Mutations of a minibinder against a secreted actinomycete protein

Target, a secreted protein from Actinomycetes (possibly a single domain): MRKVTRLRRLGLVSAAVALGLATTPVAAYADGYDTPRSATVDGAGSTYAAGKAAAEQRARAAVLAVGHDCTPGQYDTFLTYMSPGGGTWVFRSTHQAMCVD

Starting binder, 78 residues: DDEFLKNDILSMTESQLKKDKETLKKHAKENEQVRQFIKRLARILSDKKEVEKRISNYSPEHRKLYFEFIDWLEKESQ

The two are predicted to dock like this:
């Protein structure tokens, strides 16, 4: 019986922090969430909760577009229909957030 | 599980409540899993005193929509 704790190697990088260059330009934009972005996307799941989460996750992904940084924002999400067998719960989610461009 | 669902349902906005009710109504007659979900919701929201306490800080119109929804669930579950 041997419990080997695999510690994550966190040989991480203080250099990335020193490159806080990421932070300097980002700090200039930390309060610069000025660009409204919105997306409306459908999502589906095998339960009510799973379908709702799927729609919201997909709407967030659509707002974030590659490389964008955005506030957590808001979601307006509602059930739109059910498959006849009831195995699929489909939601539509509109996500709105303020983003840095 | 049922407690998580109860909390999720009791957190809906007025708009979400109206829309989800209408969709459930549209599918209730032809979809057995929707009917079973409606029965489940009726059961988990059956303690009207608990519901009243949990939504007591909502607006009068919001609370009215909740009790209309619960009454509809009970009727449909019969």

The target site comprised a helical patch around Tyr48 and Lys52, a strand running through Phe78, Leu79 and Met82, the following loop from Ser83 to Gly86, and Trp89 on another strand. The starting binder faced the helical patch with helix 1, lay along the strand with helix 2, and reached the loop and Trp89 with helix 3. All structures and binding effects described here came from computation, not experiment. Each step was made on the baseline, the best design up to that point, and compared with it.

Step 1. Thr23Arg, in binder helix 2, was expected to hurt binding. Thr23 had hydrogen-bonded to the backbone of target Leu79 and rested against Leu79 and Thr80, whereas the variant could not be placed reliably. A long, charged side chain probably suited this close approach to the strand less well than a short hydroxyl-bearing one.

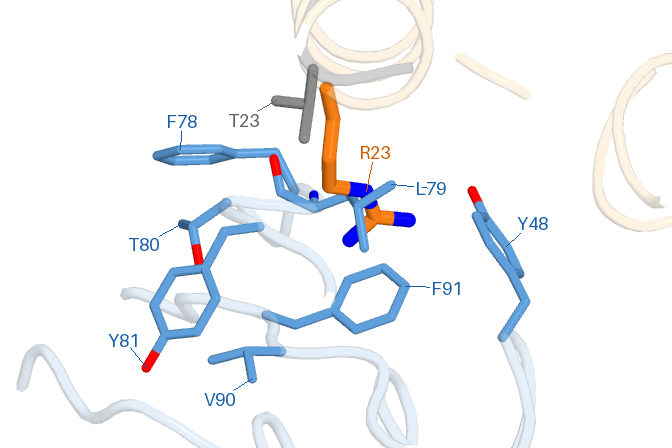
Thr23Arg laid onto the baseline pose near target Phe78, Leu79 and Thr80, with the old side chain gray, the new one orange and target residues blue. Dashes in these pictures mark polar contacts in a single prediction; the text goes by what most predictions agree on, which may be fewer bonds.

Step 2. Phe4Tyr with Phe37Leu gave a poorer predicted binder, with an uncertain pose. Binder Phe4, in helix 1, had made no lasting target contact, but Phe37, in helix 3, had lain against target Tyr48 and Trp89. Losing that aromatic ring was a plausible cause, although the pair did not isolate it.

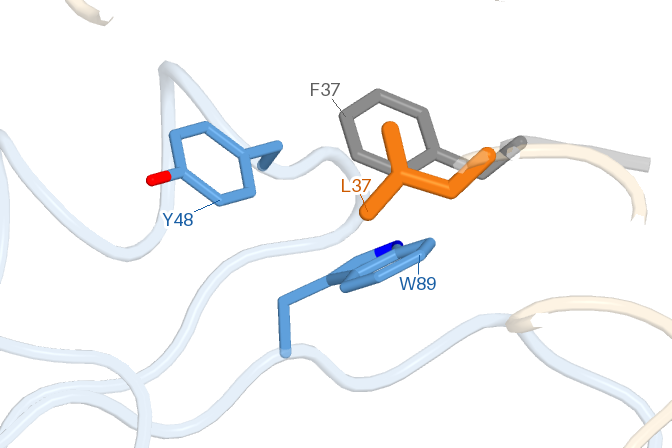
Phe37Leu beside target Tyr48 and Trp89.

Step 3. Asn31Asp and Ser46Lys together were expected to reduce affinity, and no dependable pose emerged. Asn31, in the binder loop after helix 2, had hydrogen-bonded to the backbone of target Ser83, while Ser46 in helix 3 had no regular partner. Aspartate lacks the amide donor of asparagine, which may have mattered.

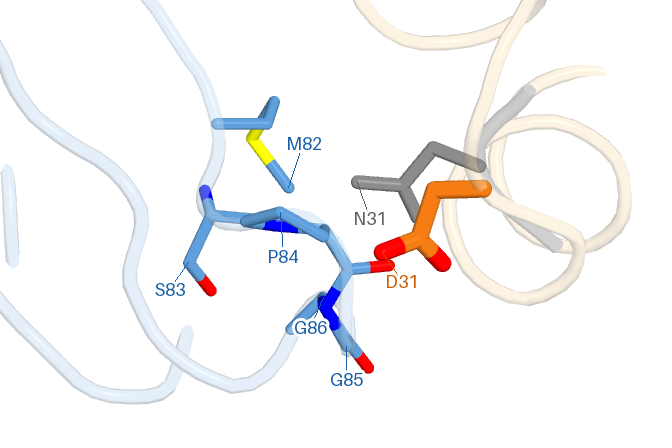
Asn31Asp laid onto the baseline pose near target Met82, Ser83 and Pro84.

Step 4. With Leu24Trp and His27Lys, the modelled interface deteriorated sharply. In binder helix 2, Leu24 had touched target Leu79, and His27 had met Tyr81 and Met82 while hydrogen-bonding to the Met82 backbone. The variant's position was unresolved; added bulk at 24 or a flexible cation at 27 could have disturbed the fit along the strand.

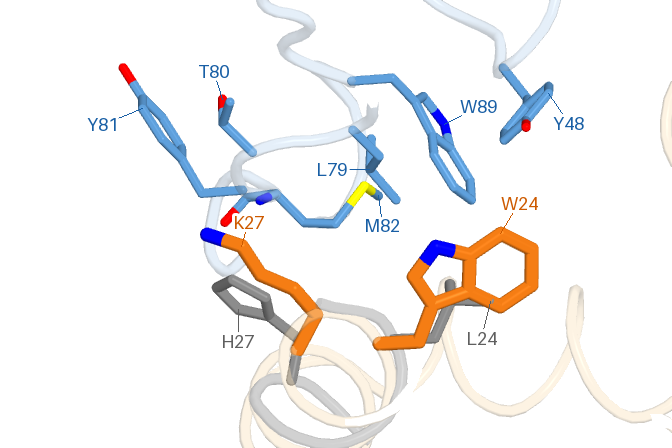
Leu24Trp and His27Lys laid onto the baseline pose near target Leu79, Tyr81 and Met82.

Step 5. His27Trp with Phe37Leu was expected to hurt. The pair altered the binder's contacts with target Tyr81 and Met82 and with Tyr48 and Trp89 at once, leaving no trustworthy pose. Retaining a ring at 27 was not enough in this combination, though Phe37Leu might have accounted for the decline.

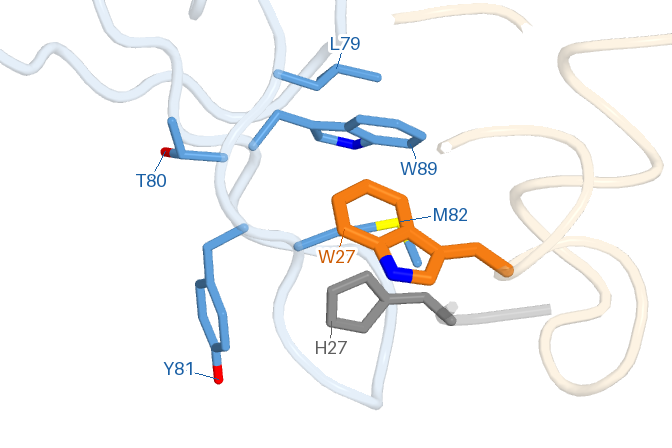
His27Trp near target Thr80, Tyr81 and Met82.

Step 6. Lys25Glu left predicted affinity essentially unchanged and was not retained. Neither residue at this helix 2 position engaged the target consistently, which probably explained why reversing the charge mattered so little.

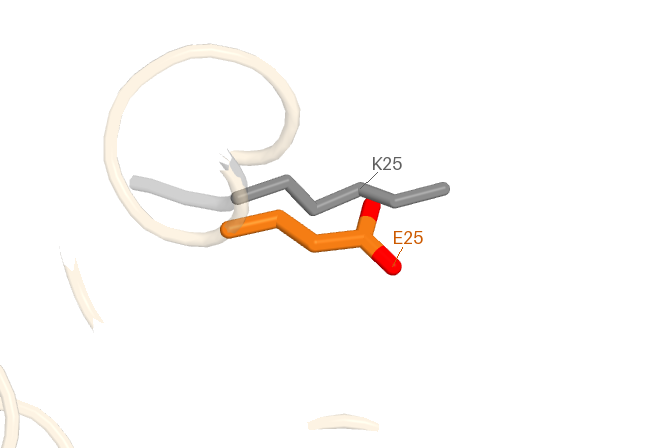
Lys25Glu, with no target residue close enough to be drawn.

Step 7. Leu24Asn and Asn31Met produced a much poorer predicted binder, whose placement was unreliable. A polar group replaced the binder leucine that had touched target Leu79, and a nonpolar chain replaced the amide bonded to the Ser83 backbone. Either mismatch could have contributed.

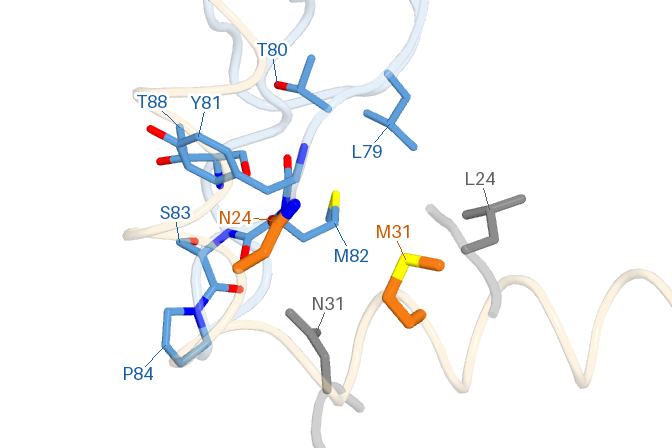
Leu24Asn and Asn31Met laid onto the baseline pose near target Leu79, Met82 and Ser83.

Step 8. Lys19Glu with Asp20Ala was expected to reduce affinity greatly, and the pose became uncertain. In binder helix 2, Lys19 had lain against target Phe78, and Asp20 had hydrogen-bonded to Tyr48 and the Leu79 backbone. Alanine could not supply those side-chain bonds, and glutamate at 19 may have been repelled by nearby target Asp76.

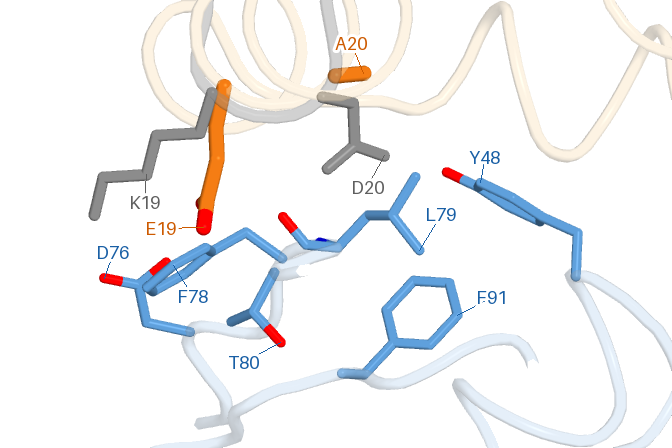
Lys19Glu and Asp20Ala laid onto the baseline pose near target Tyr48, Asp76, Phe78 and Leu79.

Step 9. Glu14Leu was expected to enhance affinity greatly, and the variant became the baseline. Neither side chain at this helix 2 position held a steady target contact. Elsewhere, binder Gln33 gained a hydrogen bond to the backbone of target Gly87, and His27 lost contact with Tyr81. These small changes did not explain so large a gain; an effect on the binder's own fold was possible.

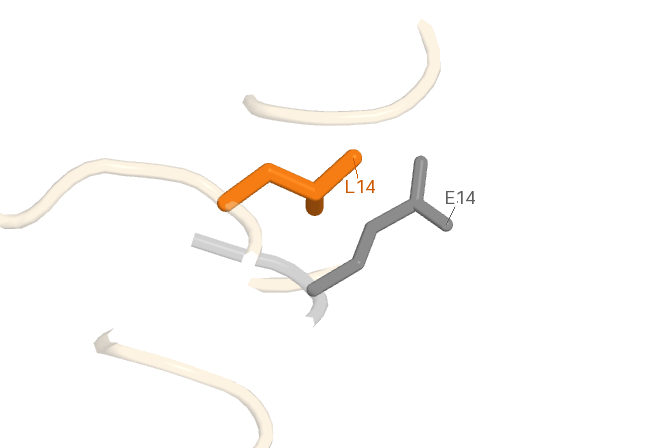
Glu14Leu, with no target residue near enough to appear.

Step 10. The modelled interface deteriorated with Asn31Tyr and Gln33Asn. Binder Asn31 had bonded to the backbone of target Ser83, and Gln33, in helix 3, had touched Gly86 and bonded to the Gly87 backbone. The variant adopted a different pose, with both new residues against Tyr48 and Asn33 hydrogen-bonded to it. Giving up the hold on the target loop apparently cost more than these contacts returned.

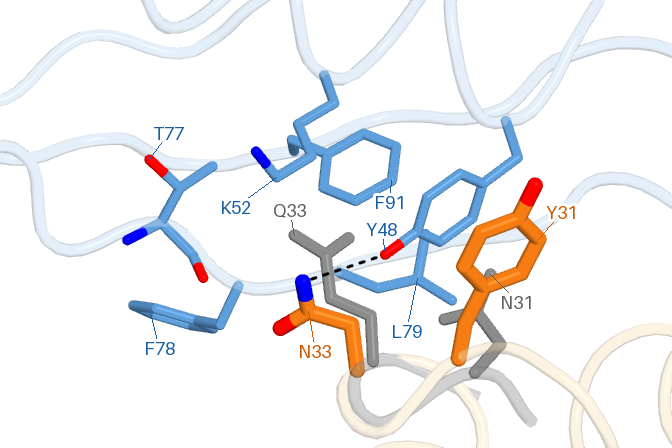
Asn31Tyr and Gln33Asn near target Tyr48, Lys52 and Leu79, with the old binder laid onto the new pose.

Step 11. Ser11Gln with Phe37Met was expected to hurt substantially. Binder position 11, in helix 1, stayed free of persistent contacts. Met37 still reached target Tyr48 and Trp89 and added Leu79, but the pose shifted and binder Asp8 lost its salt bridge to target Lys52. A flexible chain may have positioned the binder less well than a ring, although Ser11Gln could also have contributed.

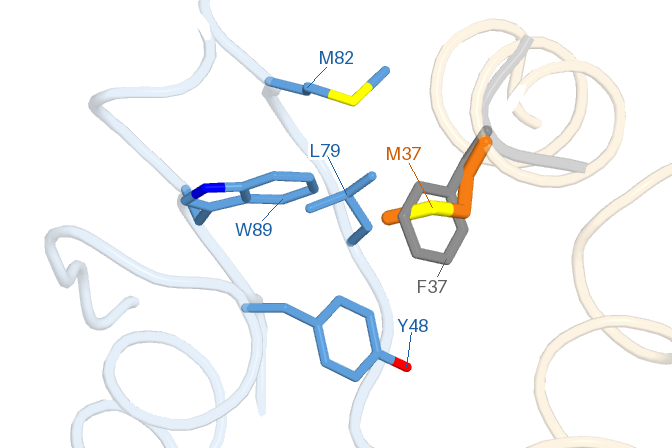
Phe37Met near target Tyr48, Leu79 and Trp89, with the old binder laid onto the new pose.

Step 12. Asp20Thr with Gln33Asn yielded a better predicted binder, and both mutations joined Glu14Leu in the baseline. Binder Thr20 gave up the aspartate's hydrogen bonds and only grazed target Phe78 and Leu79. The shorter Asn33 bonded to the backbone of Ser83 instead of Gly87 and nestled against Pro84 and Gly86.

Elsewhere, binder Phe4 gained contact with target Tyr48 and Ala49, and Asp8 gained a hydrogen bond to Tyr48. Binder Ile9 and Leu24 lost their close contacts with Tyr48 and Leu79, respectively, and His27 lost its bond to Met82. Tyr48 thus appeared to exchange Asp20 for Asp8 as its polar partner, but neither mutation could be credited alone.

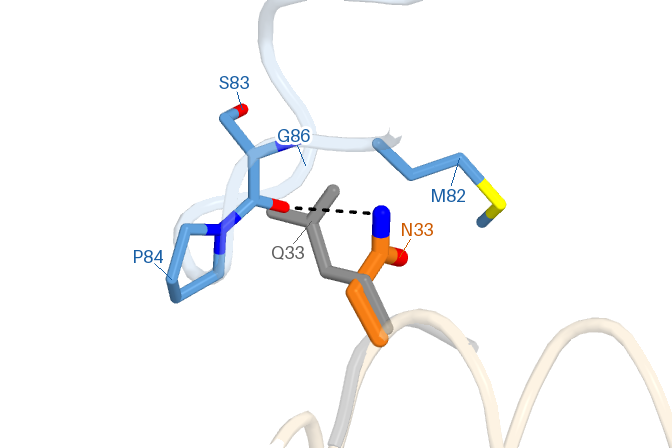
Gln33Asn near target Ser83, Pro84 and Gly86, with the old binder laid onto the new pose.

Step 13. Phe4Ala and Asp8Asn were expected to lower affinity markedly. Binder Ala4 no longer reached target Tyr48 or Ala49. Asn8 still touched Tyr48 but lacked both the hydrogen bond to it and the salt bridge to Lys52, and binder Gln16 lost a bond to the Thr77 backbone. The ring, the negative charge or both probably anchored helix 1.

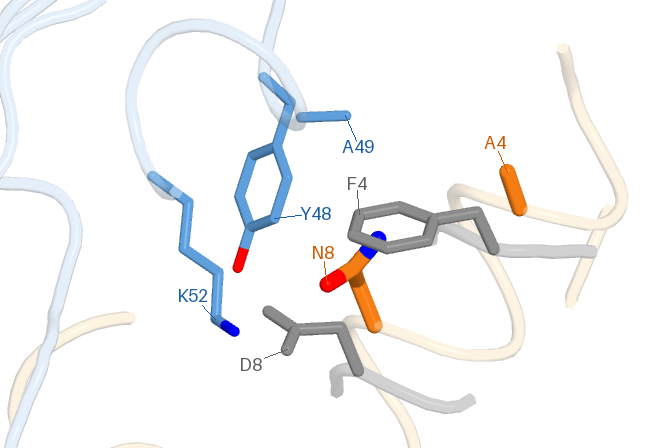
Phe4Ala and Asp8Asn near target Tyr48, Ala49 and Lys52.

Step 14. Phe4Glu with Asn33Asp made a far poorer predicted binder. Binder Glu4 disengaged from target Tyr48 and Ala49, while Asp33 kept Gly86 but exchanged Ser83 and Pro84 for a bond to the Gly87 backbone. Binder Asn31 picked up the Ser83 bond, yet Asp8, Gln16 and Phe37 each lost a contact, suggesting a broadly loosened fit.

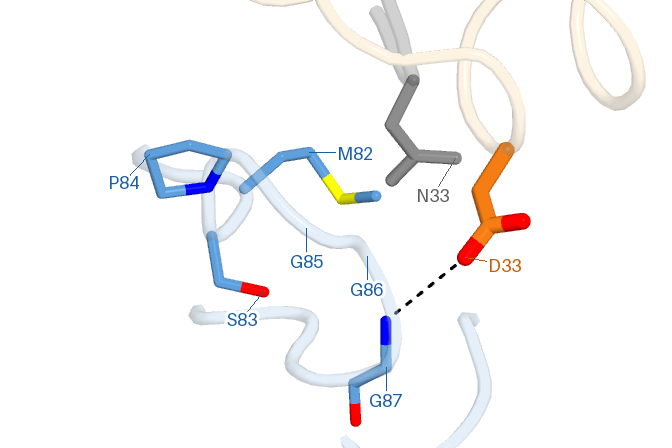
Asn33Asp beside the target loop from Ser83 to Gly87.

Step 15. After Asn33Ala and Phe37Ile, the modelled interface deteriorated severely. Binder Ala33 touched only target Met82, abandoning Ser83, Pro84 and Gly86. Ile37 kept Met82 and Trp89 but fell short of Tyr48. The smaller side chains probably weakened both footholds of helix 3.

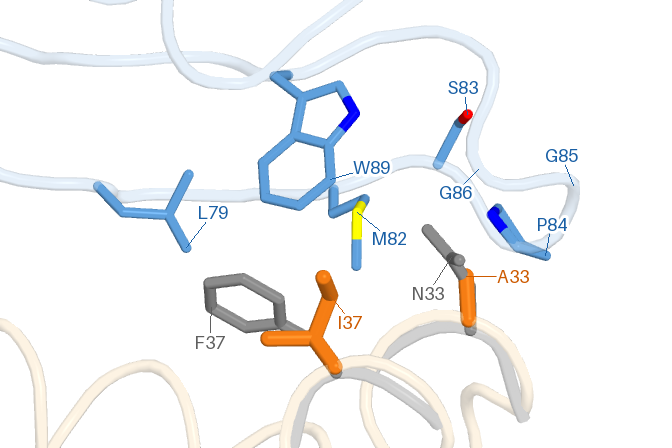
Asn33Ala and Phe37Ile near target Met82, Ser83, Pro84 and Trp89.

Step 16. Phe4Lys with Asn33His was expected to hurt greatly. Binder Lys4 made none of the ring's contacts, and His33 moved along the target loop, bonding to the Gly85 backbone and touching Gly85 and Gly86. Binder Asp8 lost its hold on Tyr48, and Phe37 separated from Met82. As in steps 13 and 14, removing Phe4 coincided with poorer engagement of Tyr48 by Asp8, suggesting that the two cooperated.

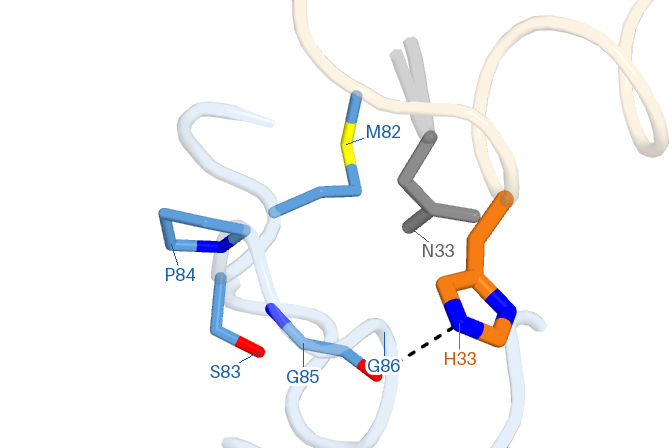
Asn33His near target Ser83, Gly85 and Gly86.

Step 17. Phe37Leu alone was expected to reduce affinity. Binder Phe37 had spanned target Tyr48, Met82 and Trp89, whereas leucine reached only Trp89. New contacts from binder Asn33 to Met82 and the Pro84 backbone did not compensate. This isolated mutation suggested that the site needed the ring's breadth as well as its hydrophobicity.

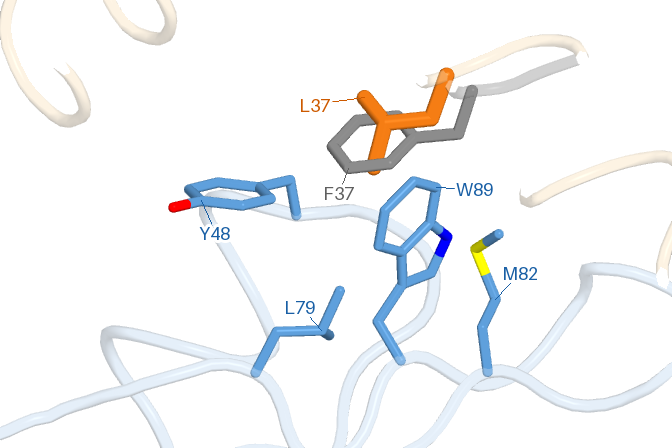
Phe37Leu among target Tyr48, Met82 and Trp89.

Step 18. Asp8Trp and Leu24Phe gave a much poorer predicted binder. In a different pose, binder position 8 left target Tyr48 and Lys52, and the tryptophan lay against Tyr81, Met82 and Pro84, hydrogen-bonding to Tyr81. Phe24 met Met82, whereas Leu24 had only brushed Leu79. The added aromatic contacts apparently could not replace the charged anchor and the original arrangement.

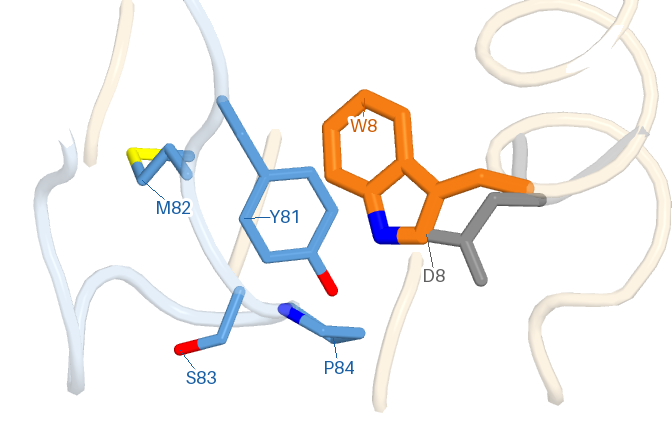
Asp8Trp near target Tyr81, Met82 and Pro84, with the old binder laid onto the new pose.

Step 19. Asp8Lys with Asn33Arg was expected to reduce affinity sharply, and no reliable pose was found. Lysine at binder position 8 would have faced the like charge of target Lys52, and arginine was probably too long for the place Asn33 occupied beside Ser83, Pro84 and Gly86.

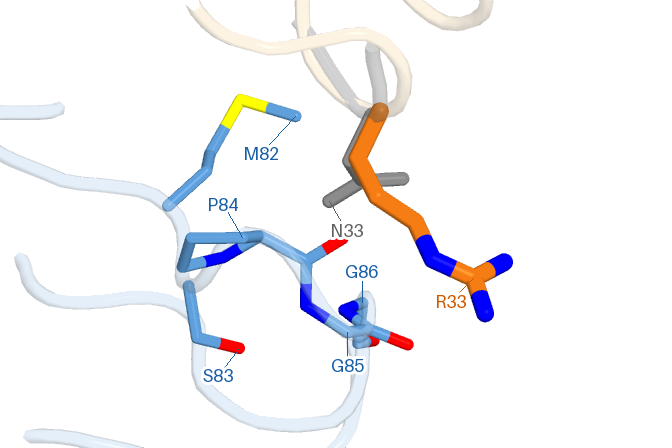
Asn33Arg laid onto the baseline pose near target Ser83, Pro84 and Gly86.

The best design was the baseline from step 12, carrying Glu14Leu, Asp20Thr and Gln33Asn. It was a far better predicted binder than the starting design, and its interface was modelled with confidence.

Final binder: DDEFLKNDILSMTLSQLKKTKETLKKHAKENENVRQFIKRLARILSDKKEVEKRISNYSPEHRKLYFEFIDWLEKESQ

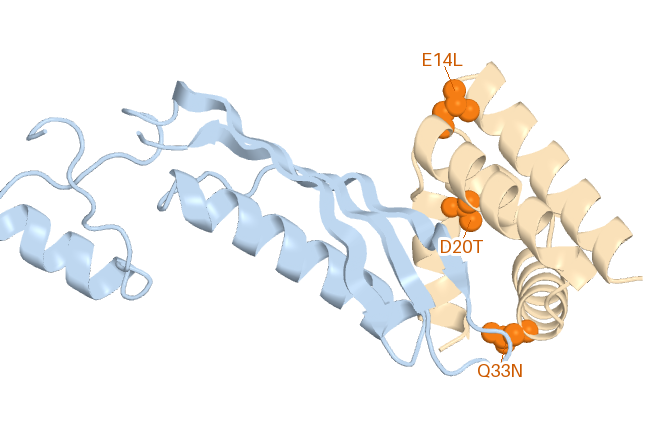
The final complex, with the target pale blue, the binder pale orange and side chains differing from the start as orange spheres.

The predictions favored a binder that surrounded target Tyr48 with nonpolar side chains: Phe4 and Leu5 from helix 1, and Phe37, which also covered Met82 and Trp89. They favored an acidic residue at binder position 8, pairing with target Lys52 and hydrogen-bonding to Tyr48.

Along the target strand and loop, the preferred design used neutral polar groups to engage the backbone: binder Gln16 with Thr77, Thr23 with Leu79, Asn31 with Met82, and Asn33 with Ser83. Binder Lys19 paired with target Asp76 and lay against Phe78, while His27 met Tyr81 and Val34 met Met82. Leucine at 14 was strongly favored despite lacking steady target contact, and threonine at 20 was favored in combination with Asn33.

The clearest substitutions to avoid, according to the predictions, were arginine at 23 and leucine at 37, each tested alone. Removing the ring at 4 or the acid at 8, reversing the charge at 19, replacing Leu24, His27 or Asn31, and exchanging Asn33 for a charged, bulkier or much smaller residue were also disfavored, although that evidence came only from paired mutations.